Reading a helical patch on a Gfo/Idh/MocA family protein with a nanobody

The target is a Gfo/Idh/MocA family protein from Pseudomonadota, and the sequence below may be only one of its domains. The site is mostly helical and poses a mixed chemical problem. Phe17, Met18, Leu19, Leu21, Phe46 and Phe50 offer greasy surface, while Arg15, Arg39, Glu41 and Glu49 bring charge into the same small area. A binder has to cover the first kind of surface without leaving the second badly matched.

Target sequence: MTSDAVRIGVAGLGRAFMLMLPTFCADTRVRLVACAAPRAESRDAFEAEFGGTGYSDVEAMAADPEVEAIYVATPHQMHAEHVE

The binder is a nanobody of 125 residues, numbered straight along the chain, not by an antibody scheme. Its three variable loops, CDR1, CDR2 and CDR3, make the contacts.

Starting nanobody: QVQLQESGGGLVQAGGSLRLSCAASGRTDFIFQMGWFRQAPGKEREFVAAISAIRGNTKYVDSVKGRFTISRDNSKNTVYLEMNSLKPEDTAVYYCGASEEFISIDYFSATVDYWGQGTQVTVSS

Computed backbone of the complex, before any changes:
């Protein structure tokens, strides 16, 4: 399988993230590989649904070489920041 | 706000089967997990089964494993509980629950935000 999907780390697993779930699941050009969130229970849910690695903070996630870009899930504005 | 409507309860002889349905309506965009609980007279409500939205991960209470199956039709925002090999001790009011928390299924029973009205299941010997 040749992958041209962007490997995304998600910062925040709250309501803004949940609004994006249909988009993340439908878009084959995006692959979720990591998340950063304070609750282990939410990180466990992310790993169960998407795989990848959960982090307790964004800085640790940004250091993960699998993460090409970070999507910051906020309630009013959705945006992604390129890692590097 | 979300409304949950159960259906499919009734009276059945021991060894029989029933299929419960729970349809979610309203603002369902945030519903991640749905499941079933039951309450027999004089008992506390107990968890029965749950299922997650994306992968369909499931969890069951031990007393129903192998007899009950939970499933989900996301296009209809509906969950089902197929109950086979019913026993008199399965007699209870069955409640549908839904959670807006993005959290491990192991924590579902502590995170239910919405409840249905309940549907009676009576298993006669």
């Amino acid at each position: 399988m040749t992958s041209d999907a962007v490997r995304i780390g998600v910062a925040g697993l709250g309501r803004a993230f949940m609004l994006m779930l249909p988009t993340f699941c439908a878009d084959t050009r995006v692959r979720l590989v990591a998340c950063a969130a304070p609750r282990a229970e939410s990180r466990d849910a992310f790993e169960a649904e998407f795989g990848g690695t959960g982090y307790s903070d964004v800085e640790a996630m940004a250091a993960d070489p699998e993460v090409e870009a970070i999507y910051v899930a906020t309630p009013h504005q959705m945006h992604a920041e390129h890692v590097e | 706000q979300v409304q949950l409507q159960e259906s499919g309860g009734g009276l059945v002889q021991a060894g029989g089967s029933l299929r419960l349905s729970c349809a979610a309506s309203g603002r369902t965009d945030f519903i991640f997990q749905m499941g079933w609980f039951r309450q027999a007279p004089g008992k506390e409500r107990e968890f029965v089964a749950a299922i997650s939205a994306i992968r369909g991960n499931t969890k069951y209470v031990d007393s129903v494993k192998g007899r009950f199956t939970i499933s989900r039709d996301n296009s209809k925002n509906t969950v089902y509980l197929e109950m086979n090999s019913l026993k008199p001790e399965d007699t209870a009011v069955y409640y549908c629950g839904a959670s807006e928390e993005f959290i491990s299924i192991d924590y579902f029973s502590a995170t239910v935000d919405y409840w249905g009205q309940g549907t009676q299941v009576t298993v006669s010997s």

Every structure and every binding outcome here comes from computation; none was measured. Each step alters the reference, the best design so far, and a variant replaces the reference only if it is predicted to bind more tightly.

Step 1 takes isoleucine 54 to valine, in CDR2. Predicted binding is about the same, and the reference stays. In the reference, the binder's Ile54 rests against the target's Leu21, Cys25, Glu49 and Phe50. Val54 keeps all of these but Leu21, and the binder's Asn57 gains a hydrogen bond to the backbone of the target's Ala48. Valine is slightly smaller but just as greasy, which probably explains the small effect.

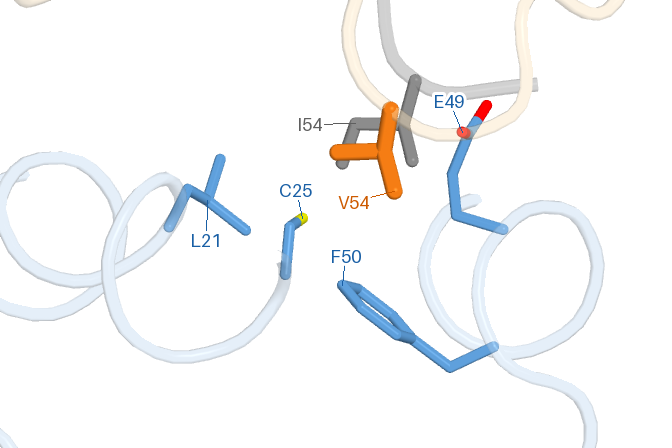
Isoleucine 54 to valine, with the old side chain in gray, the new one in orange and target residues Leu21, Cys25, Glu49 and Phe50 in blue. The close-ups each come from a single predicted structure, whose polar contacts are dashed; the text counts only contacts that most of the models share.

Step 2 makes two changes in CDR1, phenylalanine 30 to asparagine and phenylalanine 32 to tryptophan. The pair is predicted to bind far more weakly, so the reference is kept. Phe30 had covered the target's Arg15 and Leu19, and Phe32 its Met18 and Glu49; the model finds no dependable placement for either replacement. Polar asparagine is a likely poor substitute for a ring against Leu19, but the two changes can't be judged separately.

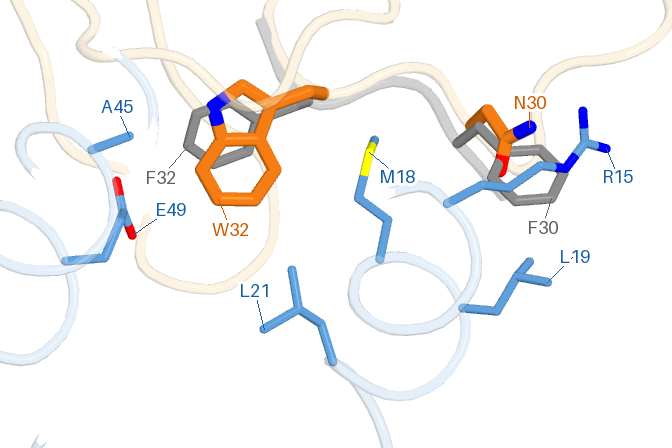
Phenylalanine 30 to asparagine and phenylalanine 32 to tryptophan, near target residues Arg15, Met18, Leu19, Leu21, Ala45 and Glu49.

Step 3 turns to CDR3, with phenylalanine 102 to lysine. A large predicted loss follows, and the reference is unchanged. Phe102 sits among the target's Leu13, Phe17, Met18, Ala45 and Phe46, and its backbone hydrogen-bonds to Ser42. Lys102 has no reliable pose there. A charged side chain probably pays too much to enter such greasy surroundings.

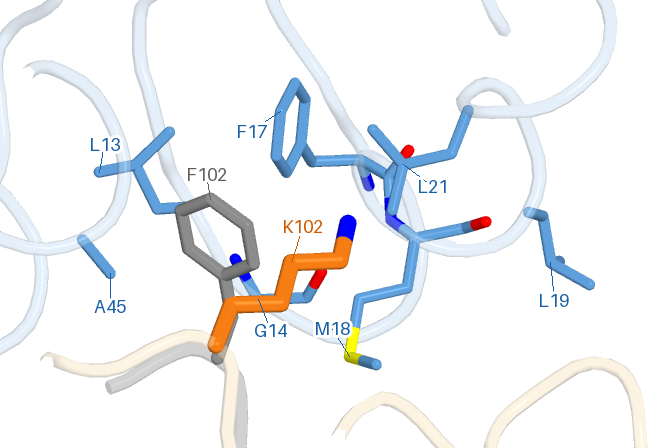
Phenylalanine 102 to lysine, the variant laid onto the earlier design's pose, with target residues Leu13, Gly14, Phe17, Met18, Leu19, Leu21 and Ala45.

Step 4 pairs phenylalanine 102 to methionine with isoleucine 103 to leucine. This variant, too, is predicted to bind far more weakly and is set aside. The reference's Phe102 fills the greasy pocket just described, and its neighbor Ile103 lies against the target's Glu41. Neither new side chain is placed with confidence. Both remain hydrophobic, so greasiness alone doesn't seem to be enough, though the pair hides which change matters more.

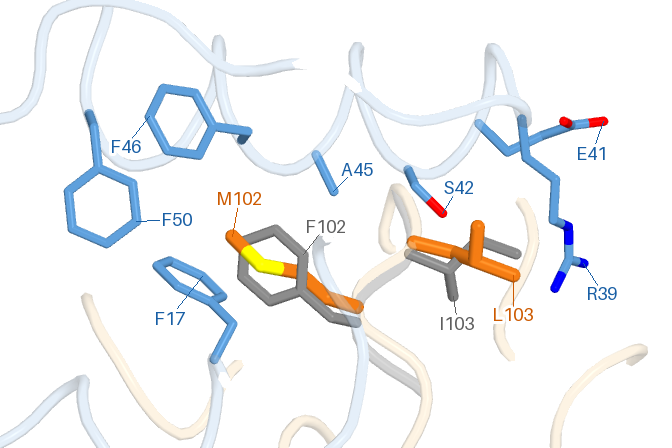
Phenylalanine 102 to methionine and isoleucine 103 to leucine, with target residues Phe17, Arg39, Glu41, Ser42, Ala45, Phe46 and Phe50.

Step 5 combines isoleucine 103 to leucine with serine 104 to asparagine. Again the predicted loss is large, and the reference stands. Ile103 touches the target's Glu41, while Ser104 joins that same residue backbone to backbone. The model can't settle the new residues. The contacts don't say which change does the harm, or why.

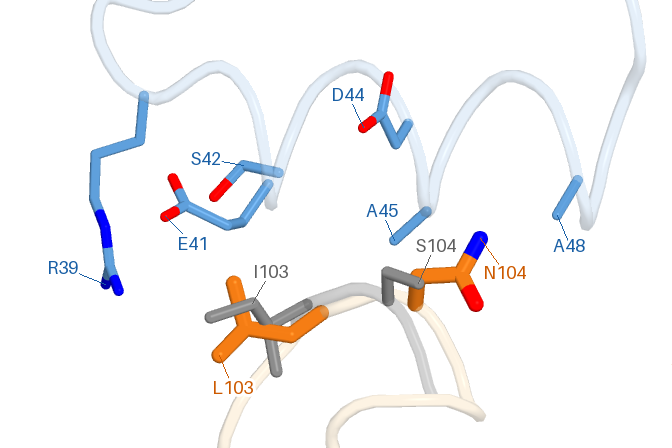
Isoleucine 103 to leucine and serine 104 to asparagine, near target residues Arg39, Glu41, Ser42, Asp44, Ala45 and Ala48.

Step 6 goes back to CDR1 with phenylalanine 32 to valine. The variant is predicted to bind more weakly, a plain loss, and isn't carried forward. Val32 still reaches the target's Met18 but no longer its Glu49. Contacts elsewhere go as well: Ile54 with Cys25, Asn57 with Glu49, and the backbone of Phe102 with Ser42. Valine is probably too small to cover what the ring covered.

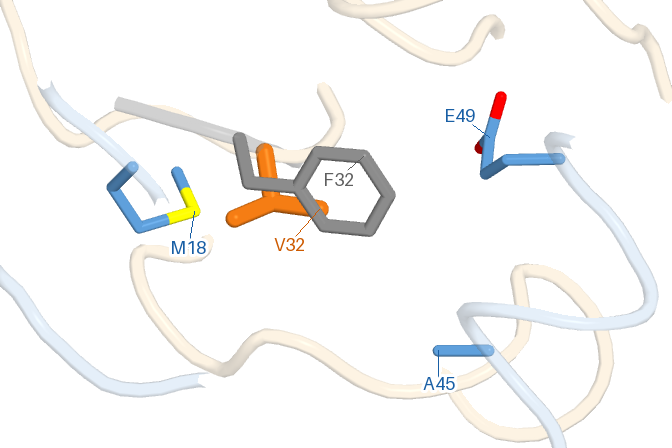
Phenylalanine 32 to valine, with target residues Met18, Ala45 and Glu49.

Step 7 changes tyrosine 107 to arginine, in CDR3. Predicted binding is far weaker, and the reference remains. Tyr107 lies against the target's Glu41; Arg107 has no trustworthy position. On paper, a positive charge beside a glutamate looks attractive, so opposite charge evidently doesn't make up for the lost aromatic ring in this model.

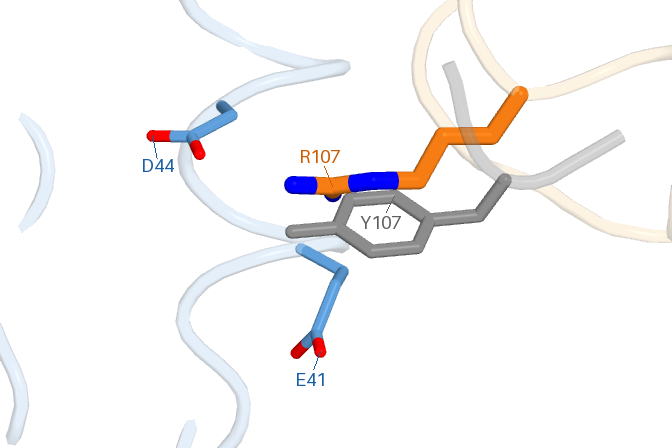
Tyrosine 107 to arginine, with target residues Glu41 and Asp44.

Step 8 takes arginine 55 to isoleucine, in CDR2. It brings a plain predicted loss, and the reference holds. Arg55 is closely tied to the target's Glu49: it lies against it, its side chain hydrogen-bonds to that residue's backbone, and its own backbone bonds to Glu49 too. Ile55 isn't placed confidently. Its side chain can't hydrogen-bond or carry charge, a likely handicap beside a glutamate.

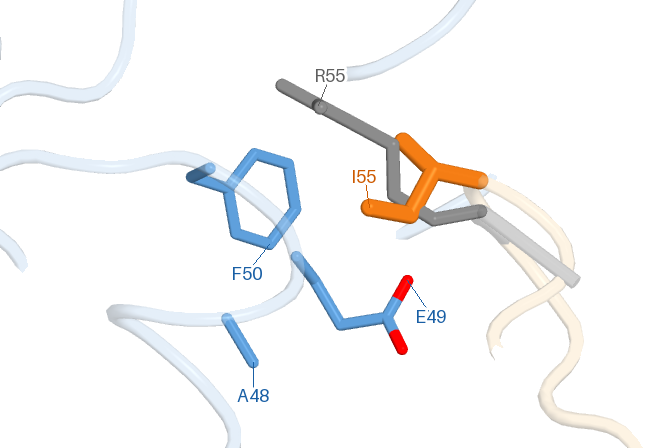
Arginine 55 to isoleucine, with target residues Ala48, Glu49 and Phe50.

Step 9 tries isoleucine 103 to lysine. Predicted binding barely moves, so the reference stays. Lys103 still lies against the target's Glu41, but it also comes near Arg39, a like charge, and the binder's Glu101 loses its salt bridge with that arginine. Asn57 gains a hydrogen bond to the backbone of Ala48. Attraction to Glu41 may offset the crowding of positive charge.

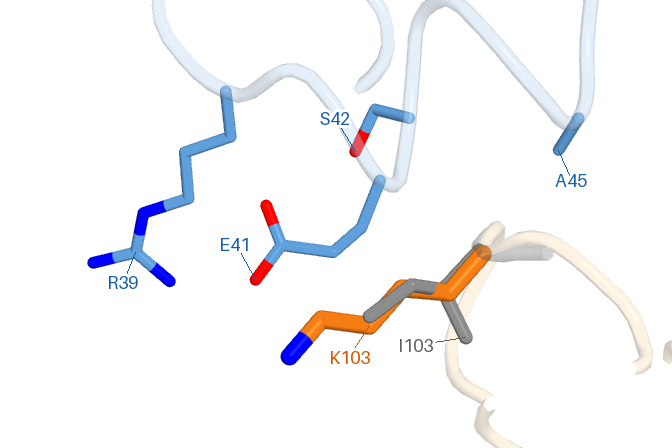
Isoleucine 103 to lysine, with target residues Arg39, Glu41, Ser42 and Ala45.

Step 10 joins phenylalanine 32 to tyrosine with isoleucine 54 to valine. The pair is predicted to bind more tightly and becomes the new reference. Tyr32 stays against the target's Glu49 and adds a hydrogen bond to it, while Val54 keeps all four of Ile54's contacts. The binder's Ser52 and Asn57 lose their hydrogen bonds to Glu49. Since valine 54 alone made little difference in step 1, the tyrosine, which keeps a ring and adds a polar group, is the likelier source of the gain, though it wasn't tested alone.

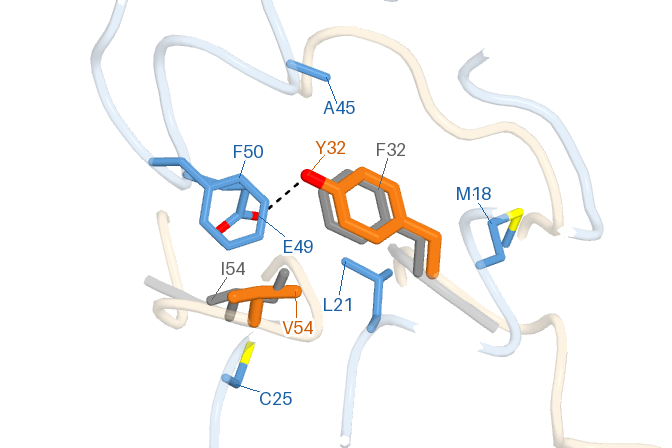
Phenylalanine 32 to tyrosine and isoleucine 54 to valine, with target residues Met18, Leu21, Cys25, Ala45, Glu49 and Phe50.

Step 11, on this new reference, takes isoleucine 103 to histidine. A large predicted loss results, and the change is dropped. Ile103 had rested on the target's Glu41, and His103 finds no secure pose. The contacts don't explain why histidine fares so much worse than lysine did.

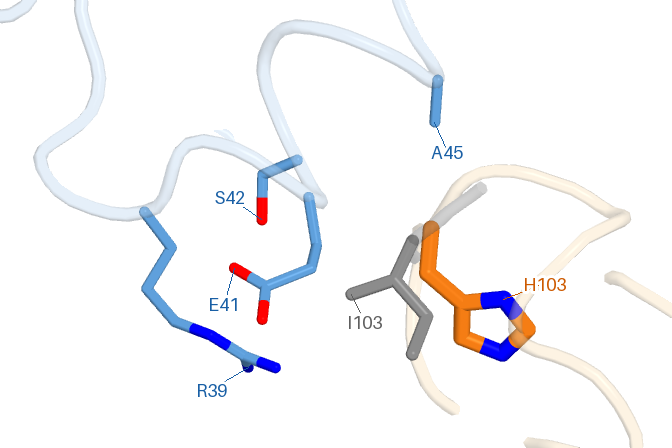
Isoleucine 103 to histidine, with target residues Arg39, Glu41, Ser42 and Ala45.

Step 12 places the opposite charge from lysine at the same position, isoleucine 103 to glutamate. The variant is predicted to bind far more weakly, and the reference is untouched. Glu103 has no confident placement where Ile103 met the target's Glu41. Repulsion between two negative charges is a reasonable suspicion.

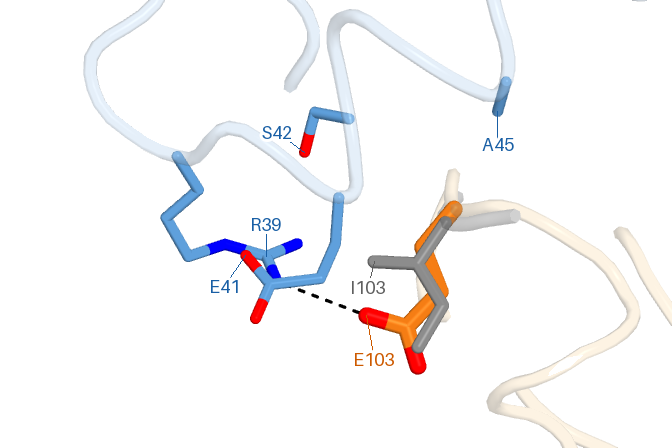
Isoleucine 103 to glutamate, with target residues Arg39, Glu41, Ser42 and Ala45.

Step 13 moves to CDR1, with glutamine 33 to serine. There is a plain predicted gain, and this design becomes the reference. Neither Gln33 nor Ser33 holds a steady contact with the target, so any benefit must be indirect. Around it, Tyr32 now also touches the target's Ala45 and Ser52 regains its hydrogen bond to Glu49, while Phe30 lets go of Met18. The smaller serine may let the loop settle differently, but the contacts don't prove it.

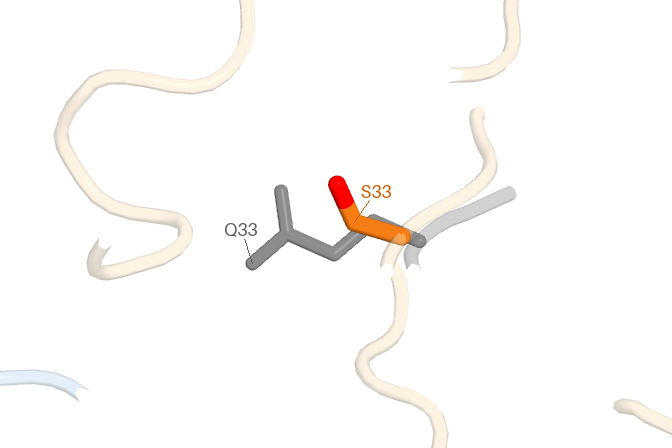
Glutamine 33 to serine, with no target residue close enough to be drawn.

Step 14 changes the neighboring residue, isoleucine 31 to arginine. Predicted binding falls far below the reference, which is retained. Ile31 only grazes the target's Met18, whereas Arg31 lies against Cys25. Phe30 gains Met18, and the backbones of Ala53 and Val54 gain hydrogen bonds to Glu49. Yet Tyr32 loses Met18, Ala45 and its hydrogen bond to Glu49. Displacing that tyrosine is the likely cost.

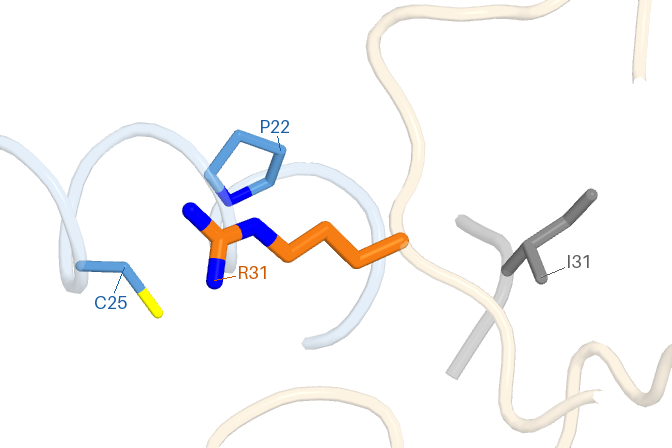
Isoleucine 31 to arginine, the old binder laid onto the new pose, with target residues Pro22 and Cys25.

Step 15 makes two changes, phenylalanine 30 to valine and valine 54 to histidine. Together they are predicted to bind far more weakly, so neither is kept. Phe30 had covered the target's Arg15 and Leu19, and Val54 its Leu21, Cys25, Glu49 and Phe50. Both new residues lack a credible pose. Histidine is more polar than valine and may suit that greasy surface poorly, but the shares of blame can't be divided.

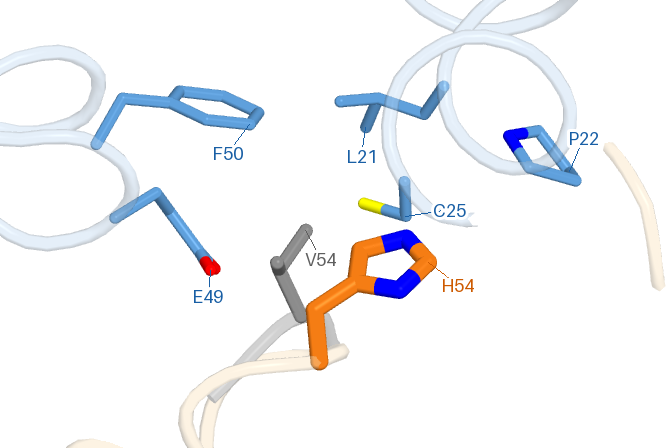
Valine 54 to histidine, with target residues Leu21, Pro22, Cys25, Glu49 and Phe50.

Step 16 takes asparagine 57 to isoleucine, in CDR2. This variant is predicted to bind more tightly and becomes the reference. Asn57 had hydrogen-bonded to the backbone of the target's Ala48; Ile57 gives that up and lies against Ala48 and Glu49 instead. Greasy contact with the alanine probably outweighs the lost hydrogen bond.

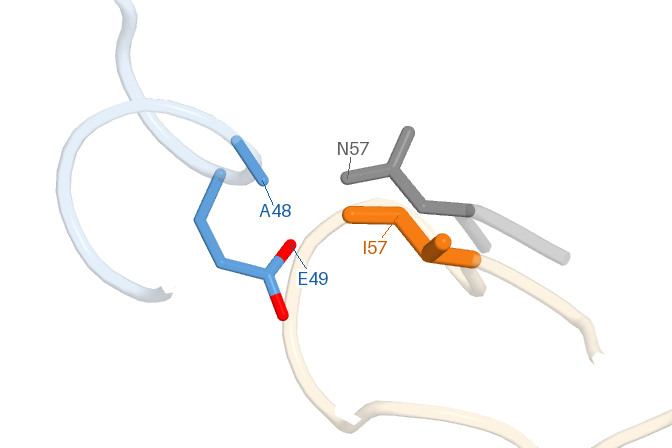
Asparagine 57 to isoleucine, with target residues Ala48 and Glu49.

That design is the overall best, and it is predicted to bind far more tightly than the starting nanobody. It differs at four positions: Tyr32, Ser33, Val54 and Ile57.

Final nanobody: QVQLQESGGGLVQAGGSLRLSCAASGRTDFIYSMGWFRQAPGKEREFVAAISAVRGITKYVDSVKGRFTISRDNSKNTVYLEMNSLKPEDTAVYYCGASEEFISIDYFSATVDYWGQGTQVTVSS

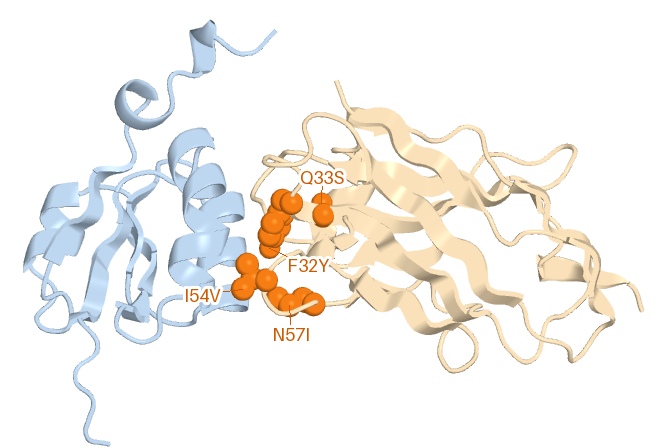
The whole final complex, target in pale blue and binder in pale orange, with the side chains that differ from the start as orange spheres.

What does this target want from a binder? The predictions favor an aromatic residue at position 102, deep among Leu13, Phe17, Met18, Ala45 and Phe46; lysine fails there, and methionine fails in a pair. At 32 they favor a ring with a polar group, tyrosine, near Met18, Ala45 and Glu49, while valine is too little. Position 54 suits a small greasy side chain, isoleucine or valine, and 57 a greasy one against Ala48. Arginine serves better than isoleucine at 55, beside Glu49, and tyrosine better than arginine at 107, beside Glu41. Position 103 accepts isoleucine or lysine but not glutamate or histidine. Phe30 and Ser104 look worth keeping, though they were changed only in pairs. In the final model, Glu100 and Glu101 form salt bridges with Arg15 and Arg39; neither was altered, so their value is untested. The things to avoid are charge in the greasy pocket, negative charge next to Glu41, and changes such as arginine at 31 that pull Tyr32 from its place. Serine at 33 is a reminder that a residue without steady target contact can still matter.